Interviewer: A tryptophan on a beta strand sits in the middle of this site, on a ubiquitin-conjugating enzyme from Bythopirellula polymerisocia.

The target sequence is: MSTLEHDLRNLSCAGFSLWVDERRRFVIVEHVQLPLGYDRHWIPVLIELPRSYPMVPPGVGGNRVYIPKGMRFLGSLLQDVHPACTPNFITPGWRDWAWLCYEKIDWNPLRDDLITFIELIRANLTNPTTF

The starting nanobody is: DVQLVESGGGLVQPGGSLRLSCAASGRTFSNYAMGWFRQAPGKEREFVVAINGGGSTMDAVSLEGRFTISRDNAKNTVYLQINSLRPEDTAVYYCASERDGLPGVIYIASEDYYWGQGTLVTVSS

The predicted pose of the binder on its target:
């Protein structure tokens, strides 16, 4: 089972730049590569961590995942991105965040970690539902 | 013993510029993240800008790019350039250095930092 400290080490070793707020329990992962079709190539991803992480994955319950506002896929805005829902605390990039909403993920706390979660986010963004 | 000493604070007019310095001693700082925080009267200390050991920087978006960090590893010194100063930038500015860390990781609210005593910047016409 992965710990947050282990996950941060793995992300650092993989070359990501990270911002970590242990008090408010979030991580910002910089320069996540987007799939083809978007109006930009790289984004930061803000991940709120549940208290019981990794037993409970990010992105469920009251713990959200945020990406930049106003992203367009093939010219269209994303249906599952909610720009009116921003973090209720001050963070780097605070005004530019929108909530990325998705329903269920196939999470195994014995196998999955933040690196696999980033790949799940990228996979979710590969075929988005657009307006 | 690790010590951080800020200097360069003072009174400036709105629209002006100021450069703060943070002289570090007690170890070589080239591999450690360094940062600037500030605390305005009656407010909590807030993140301003940081630079990691690899030279990558991150700043608070609300500051609109007016704050730039740089480091001179030969002098163990970190600088904060503040441009287009506004009255709301009035605060005590603190230099911070991580105690231990991972490359490319910046802990925004960690209490595990070395801190300087701070230098006051007052922006008033």
């Amino acid at each position: 089972m992965s710990t947050l400290e282990h996950d941060l080490r793995n992300l650092s070793c993989a070359g990501f730049s990270l911002w970590v707020d242990e008090r408010r329990r979030f991580v910002i992962v910089e320069h996540v590569q987007l799939p083809l079709g978007y109006d930009r190539h790289w984004i930061p991803v803000l991940i709120e961590l549940p208290r019981s992480y990794p037993m409970v994955p990010p992105g469920v319950g009251g713990n959200r995942v945020y990406i930049p506002k106003g992203m367009r896929f093939l010219g269209s805005l994303l249906q599952d991105v909610h720009p009116a829902c921003t973090p209720n605390f001050i963070t780097p990039g605070w005004r530019d965040w929108a909530w990325l909403c998705y329903e269920k993920i196939d999470w195994n706390p014995l196998r999955d970690d933040l690196i696999t979660f980033i790949e799940l986010i990228r996979a979710n963004l590969t075929n988005p539902t657009t307006f | 013993d690790v010590q951080l000493v800020e200097s360069g604070g003072g009174l400036v007019q709105p629209g002006g510029s100021l450069r703060l310095s943070c002289a570090a001693s007690g170890r070589t700082f080239s591999n450690y993240a360094m940062g600037w925080f500030r605390q305005a009267p009656g407010k909590e200390r807030e993140f301003v800008v940081a630079i990691n050991g690899g030279g990558s920087t991150m700043d608070a978006v609300s500051l609109e790019g007016r704050f730039t960090i740089s480091r001179d590893n030969a002098k163990n010194t970190v600088y904060l350039q503040i441009n287009s100063l506004r009255p709301e930038d009035t605060a005590v500015y603190y230099c911070a250095s991580e105690r231990d860390g991972l490359p490319g990781v910046i802990y925004i609210a960690s209490e595990d930092y070395y801190w300087g005593q701070g230098t006051l910047v007052t922006v008033s016409s």

How do they meet?

Designer: Everything said here about structure and binding comes from computation, not experiment. Numbering each chain sequentially, that tryptophan is the target's W19. The binder surrounds it with framework F47, CDR2's M58, and CDR3's I106 and I108, while the CDR3 backbone hydrogen-bonds to target L18 and V20.

Interviewer: What does I106V/I108L/A109S do in CDR3?

Designer: Predicted binding is improved, and this mutant becomes the running best. V106 and L108 keep their backbone bonds and W19 contacts, with L108 exchanging target P92 for D21. Serine adds a hydroxyl that bonds to D21, which alanine only grazes. That may help, but three mutations arrive together and the pose shifts, bringing binder M58 and V61 against target I90.

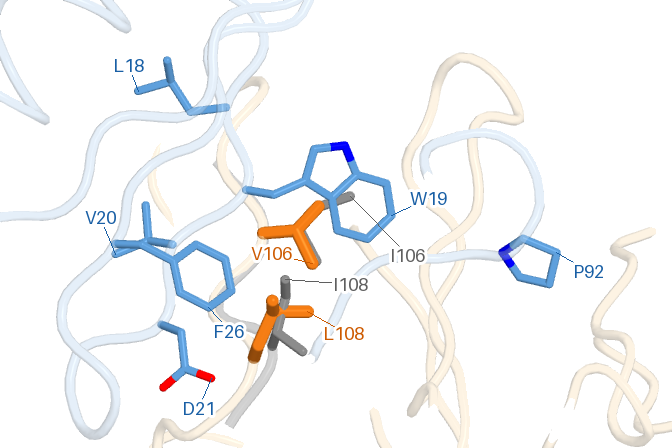
I108L and I106V near target L18, W19, V20 and F26, with old side chains gray, new ones orange and target residues blue. Only one of the repeated predictions is pictured each time, with dashes for its possible hydrogen bonds; a bond that most other predictions lack is treated as absent in the text.

Interviewer: And D59E/S109L?

Designer: It is predicted to be neutral, so the running best stands. Leucine gives up the bond to target D21 but rests against E22 and R23, perhaps an even trade. In CDR2, E59 finds no lasting contact.

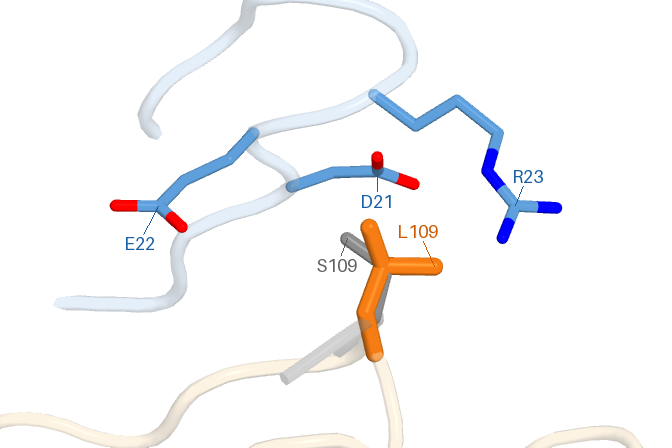
S109L beside target D21, E22 and R23.

Interviewer: What about S56E/S110G/D112W?

Designer: The modelled interaction gets stronger, and all three carry forward. CDR2's S56 bonds to target E30; the longer glutamate lies against E30 and H31 and bonds to the histidine, which may outweigh the nearby like charge. Binder positions 110 and 112 make no stable contact before or after. Elsewhere, binder D59 gains a backbone bond to target G93.

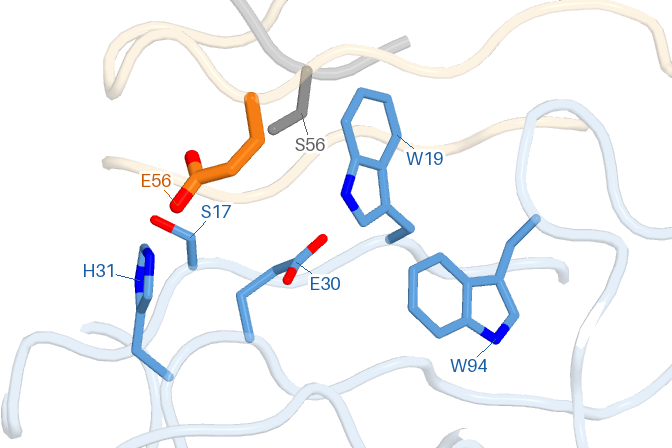
S56E with target E30 and H31.

Interviewer: How does L102V/Y107V/L108D fare?

Designer: Predicted binding is greatly reduced, with no reliable pose. In the running best, L102 touches the target helix at L8 and R9, Y107 meets V20 and E22, and L108 lies against W19 and F26. The valines probably lose reach, while aspartate would bring charge to aromatic rings beside acidic D21.

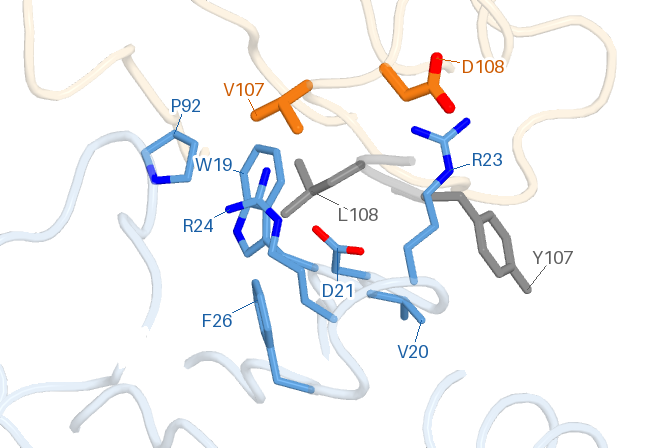
L108D and Y107V overlaid on the earlier pose, near target W19, D21 and F26.

Interviewer: What comes of D59N/D100P?

Designer: The pair is predicted to be beneficial and joins the running best. N59 loses the backbone bond to target G93 and only brushes T91 and W94, while position 100 has no steady contact either way. Binder V61 gains contact with T91, but the contacts don't clearly explain the improvement.

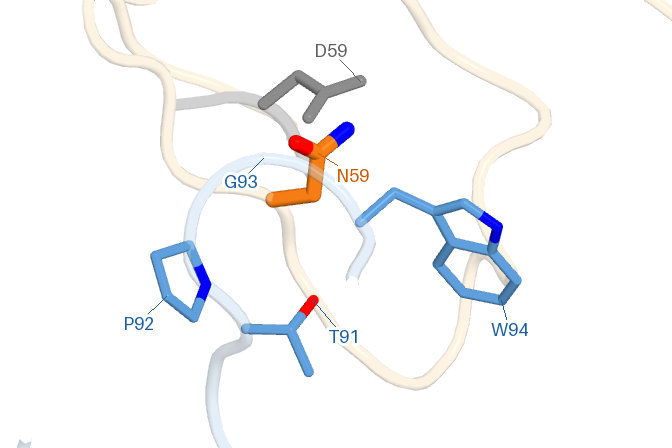
D59N beside target T91, G93 and W94.

Interviewer: And I51N/V106G?

Designer: That is expected to hurt badly, and the binder can't be placed with confidence. Binder I51 hardly reaches W19, whereas V106 sits against it and bonds to the target backbone on either side. Glycine removes that side chain and may loosen the pairing, though I51N could also contribute.

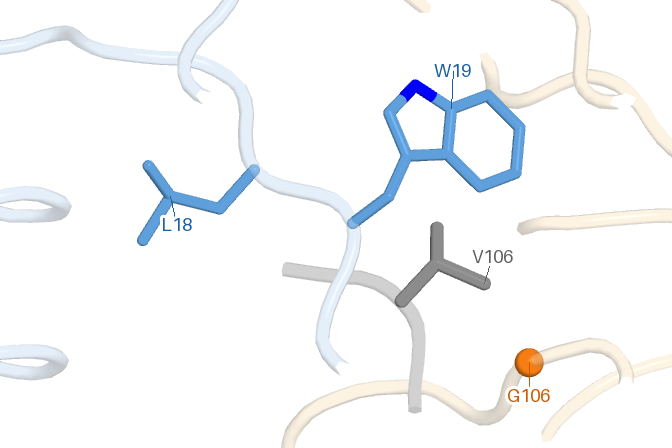
V106G overlaid on the earlier pose, with target L18 and W19.

Interviewer: What happens with N52D/N59Q/L108G?

Designer: The modelled interaction gets much weaker, leaving no dependable pose. Binder N52 and L108 both touch W19 beforehand. Aspartate would put a charge by the ring, and glycine would strip away leucine's cover of W19 and F26. Either could be costly, and N59Q can't be judged separately.

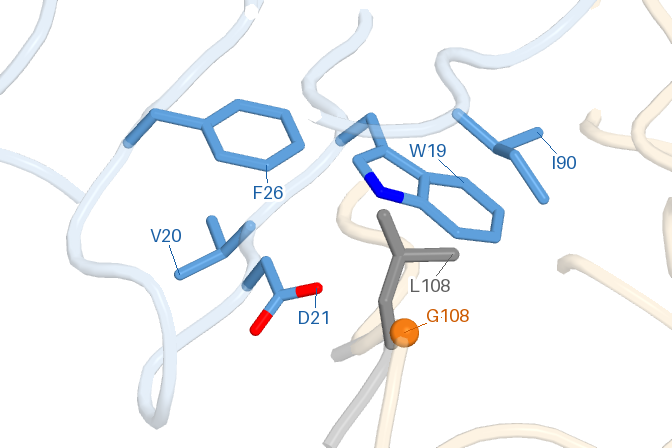
L108G among target W19, V20, D21 and F26.

Interviewer: How about N52G/P103M/L108F?

Designer: It is predicted to be strongly deleterious, and its contacts are uncertain. Phenylalanine is hydrophobic but may not fit leucine's space. Glycine removes another side chain from W19, and replacing P103, whose backbone bonds to target S12, may change the loop's shape.

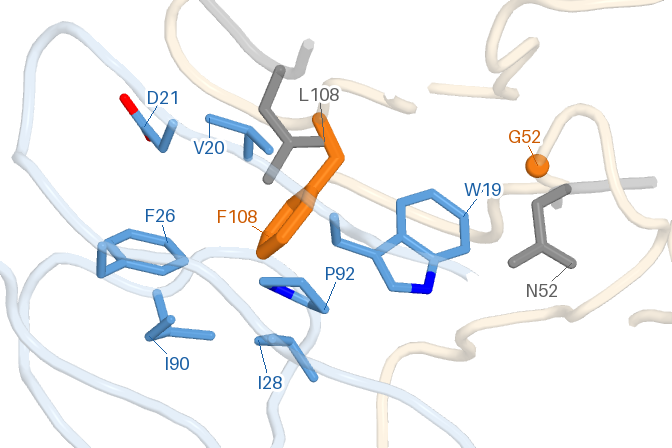
L108F and N52G around target W19, F26 and I28.

Interviewer: And Y107F/L108N?

Designer: Predicted binding falls sharply, with no trustworthy pose. Y107, which lies against target L8, V20 and E22, loses only its hydroxyl, while L108 becomes polar in largely hydrophobic surroundings. I suspect the latter, but the pair doesn't separate them.

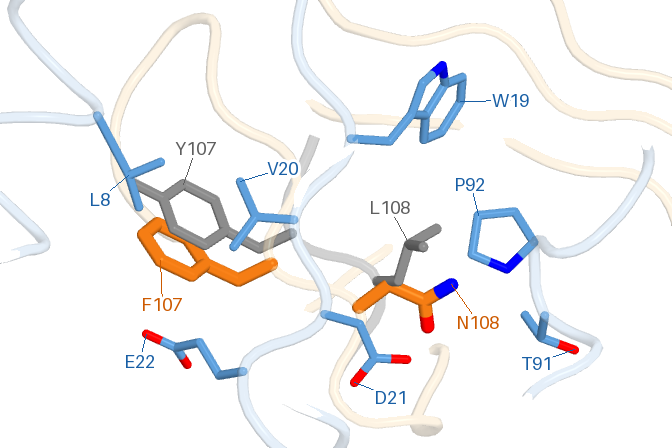
L108N and Y107F with target L8, W19, V20 and E22.

Interviewer: What does E56S/S109G do?

Designer: It is expected to hurt considerably. Back as serine, position 56 touches target W19 and bonds to E30 but loses H31. G109 loses the bond to target D21 and only skims V20. Giving up both polar links plausibly explains the drop.

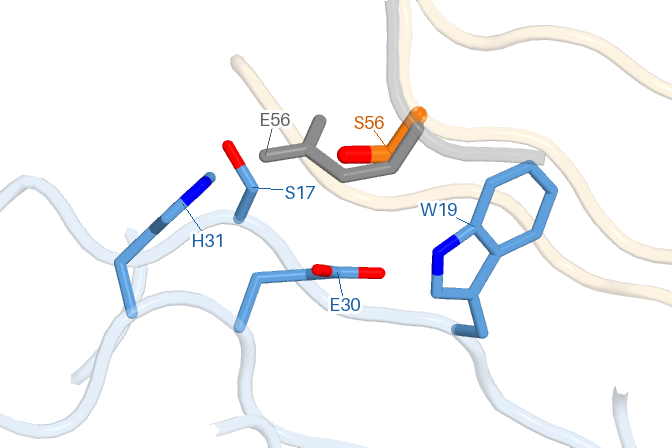
E56S near target W19, E30 and H31.

Interviewer: What about A50L/N52M, in CDR2?

Designer: The modelled interaction becomes far weaker, and no clear pose emerges. Both original side chains already touch target W19, so larger ones probably crowd it, however well their hydrophobic character suits a tryptophan.

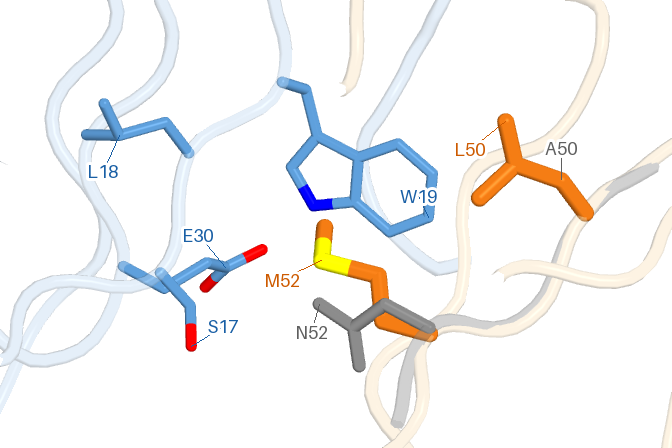
N52M and A50L overlaid on the earlier pose, near target S17, W19 and E30.

Interviewer: And P103L/G104R/L108T?

Designer: This mutant is predicted to be highly deleterious, with no convincing placement. P103 and G104 make backbone bonds to target S12 and L18, which may depend on proline's rigidity and glycine's small size. Threonine also offers W19 and F26 less hydrophobic surface than leucine.

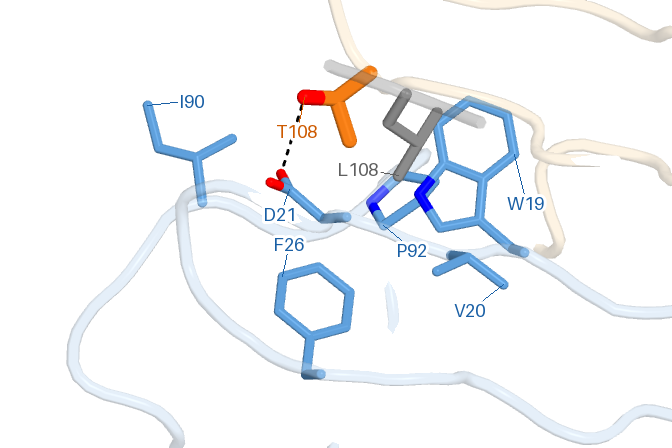
L108T beside target W19, V20 and F26.

Interviewer: How does T57Y/M58V fare?

Designer: Predicted binding is improved, giving a new running best. T57 scarcely meets the target, but Y57 rests on G93 and forms a backbone bond with it. V58 keeps target W19 and I90 while swapping I28 for T91, and binder F47 gains I90. CDR2 seems to fit this stretch better, though neither mutation can take sole credit.

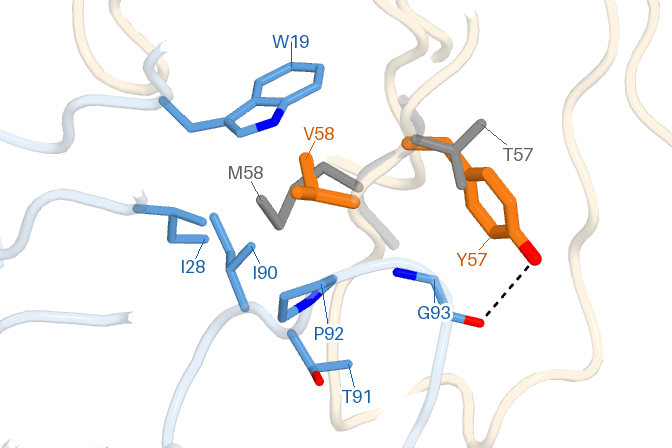
M58V and T57Y with target W19, I90, T91 and G93.

Interviewer: What comes of E56P/N59L/L102T?

Designer: The modelled interaction weakens greatly. Proline loses target E30 and H31. N59, which by now has a backbone bond to target T91, gives way to a leucine touching W19 instead. T102 keeps target R9 but loses L8. The pose shifts, and binder F47, V58 and V61 each lose a contact, so the damage looks widespread.

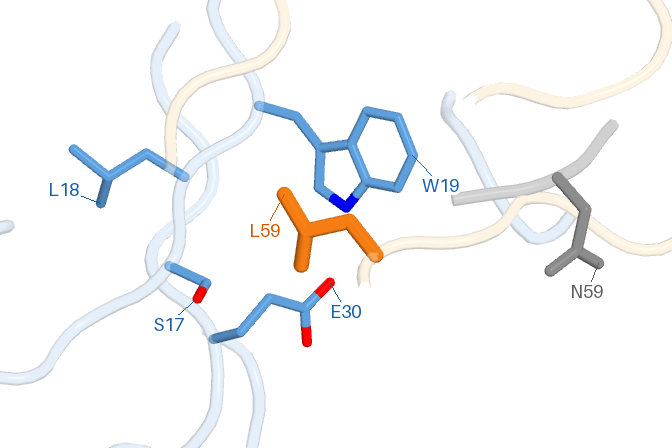
N59L near target W19 and E30, with the old binder overlaid on the new pose.

Interviewer: And Y107N/L108P?

Designer: It is expected to hurt severely, and the pose is unresolved. Proline lacks the amide hydrogen used in strand pairing, so it may break L108's backbone bond to target V20. Asparagine also removes the ring lying against target L8.

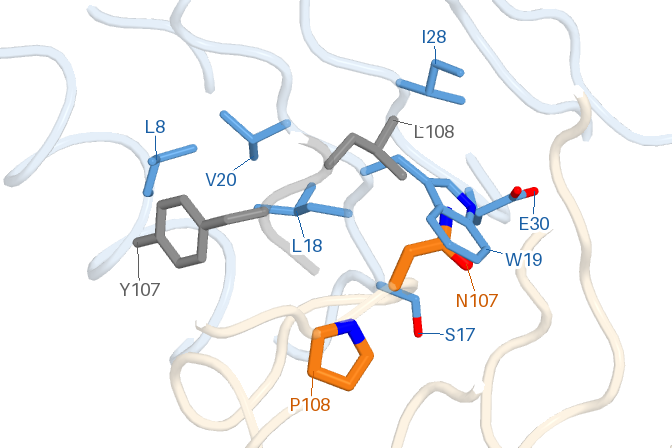
Y107N and L108P overlaid on the earlier pose, near target L8, W19 and V20.

Interviewer: What about V106L/L108V/S109N?

Designer: Predicted binding is much reduced, without a reliable pose. These mutations look conservative, but they alter length and branching on two side chains touching W19 and replace the hydroxyl that bonds to target D21. Shape probably matters here as well as chemical class.

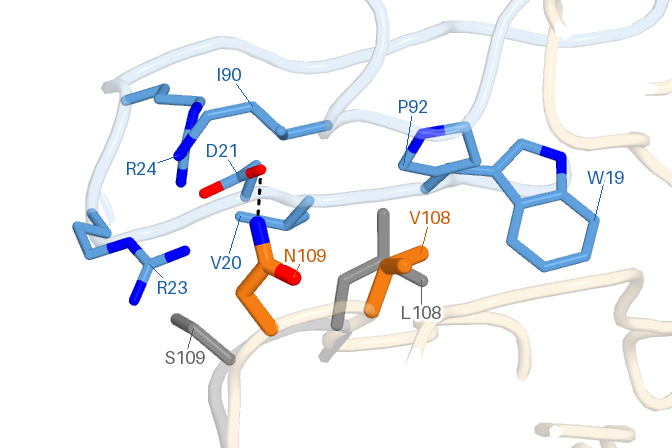
L108V and S109N with target W19, V20, D21 and R23.

Interviewer: Which design comes out best overall?

Designer: The one carrying S56E/T57Y/M58V/D59N/D100P/I106V/I108L/A109S/S110G/D112W. Its predicted binding is greatly improved over the start, and its interface is modelled with confidence.

Its sequence is: DVQLVESGGGLVQPGGSLRLSCAASGRTFSNYAMGWFRQAPGKEREFVVAINGGGEYVNAVSLEGRFTISRDNAKNTVYLQINSLRPEDTAVYYCASERPGLPGVVYLSGEWYYWGQGTLVTVSS

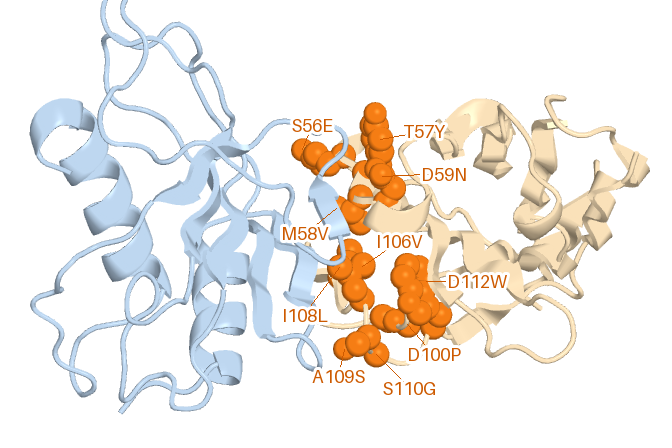
The final complex, with the target pale blue, the binder pale orange and side chains that differ from the start as orange spheres.

Interviewer: So what does this target want from a binder?

Designer: The predictions favor a CDR3 that pairs its backbone with target L18 and V20 through G104, V106 and L108. Around target W19, they favor compact binder residues at 50 and 52 and aliphatic ones at 58, 106 and 108. Binder L102 and Y107 supply hydrophobic surface for the helix, where P103 bonds to S12. Polar S109 and E56 reach target D21 and H31, while binder Y57, N59 and V61 make backbone bonds to target G93, T91 and F89.

They disfavor bulk at 50 and 52, glycine in place of the CDR3 side chains touching W19, and losing both polar links. Every mutant replacing L108 is predicted to bind far worse, although each carries other mutations, so keeping leucine there is a well-supported inference rather than an isolated result.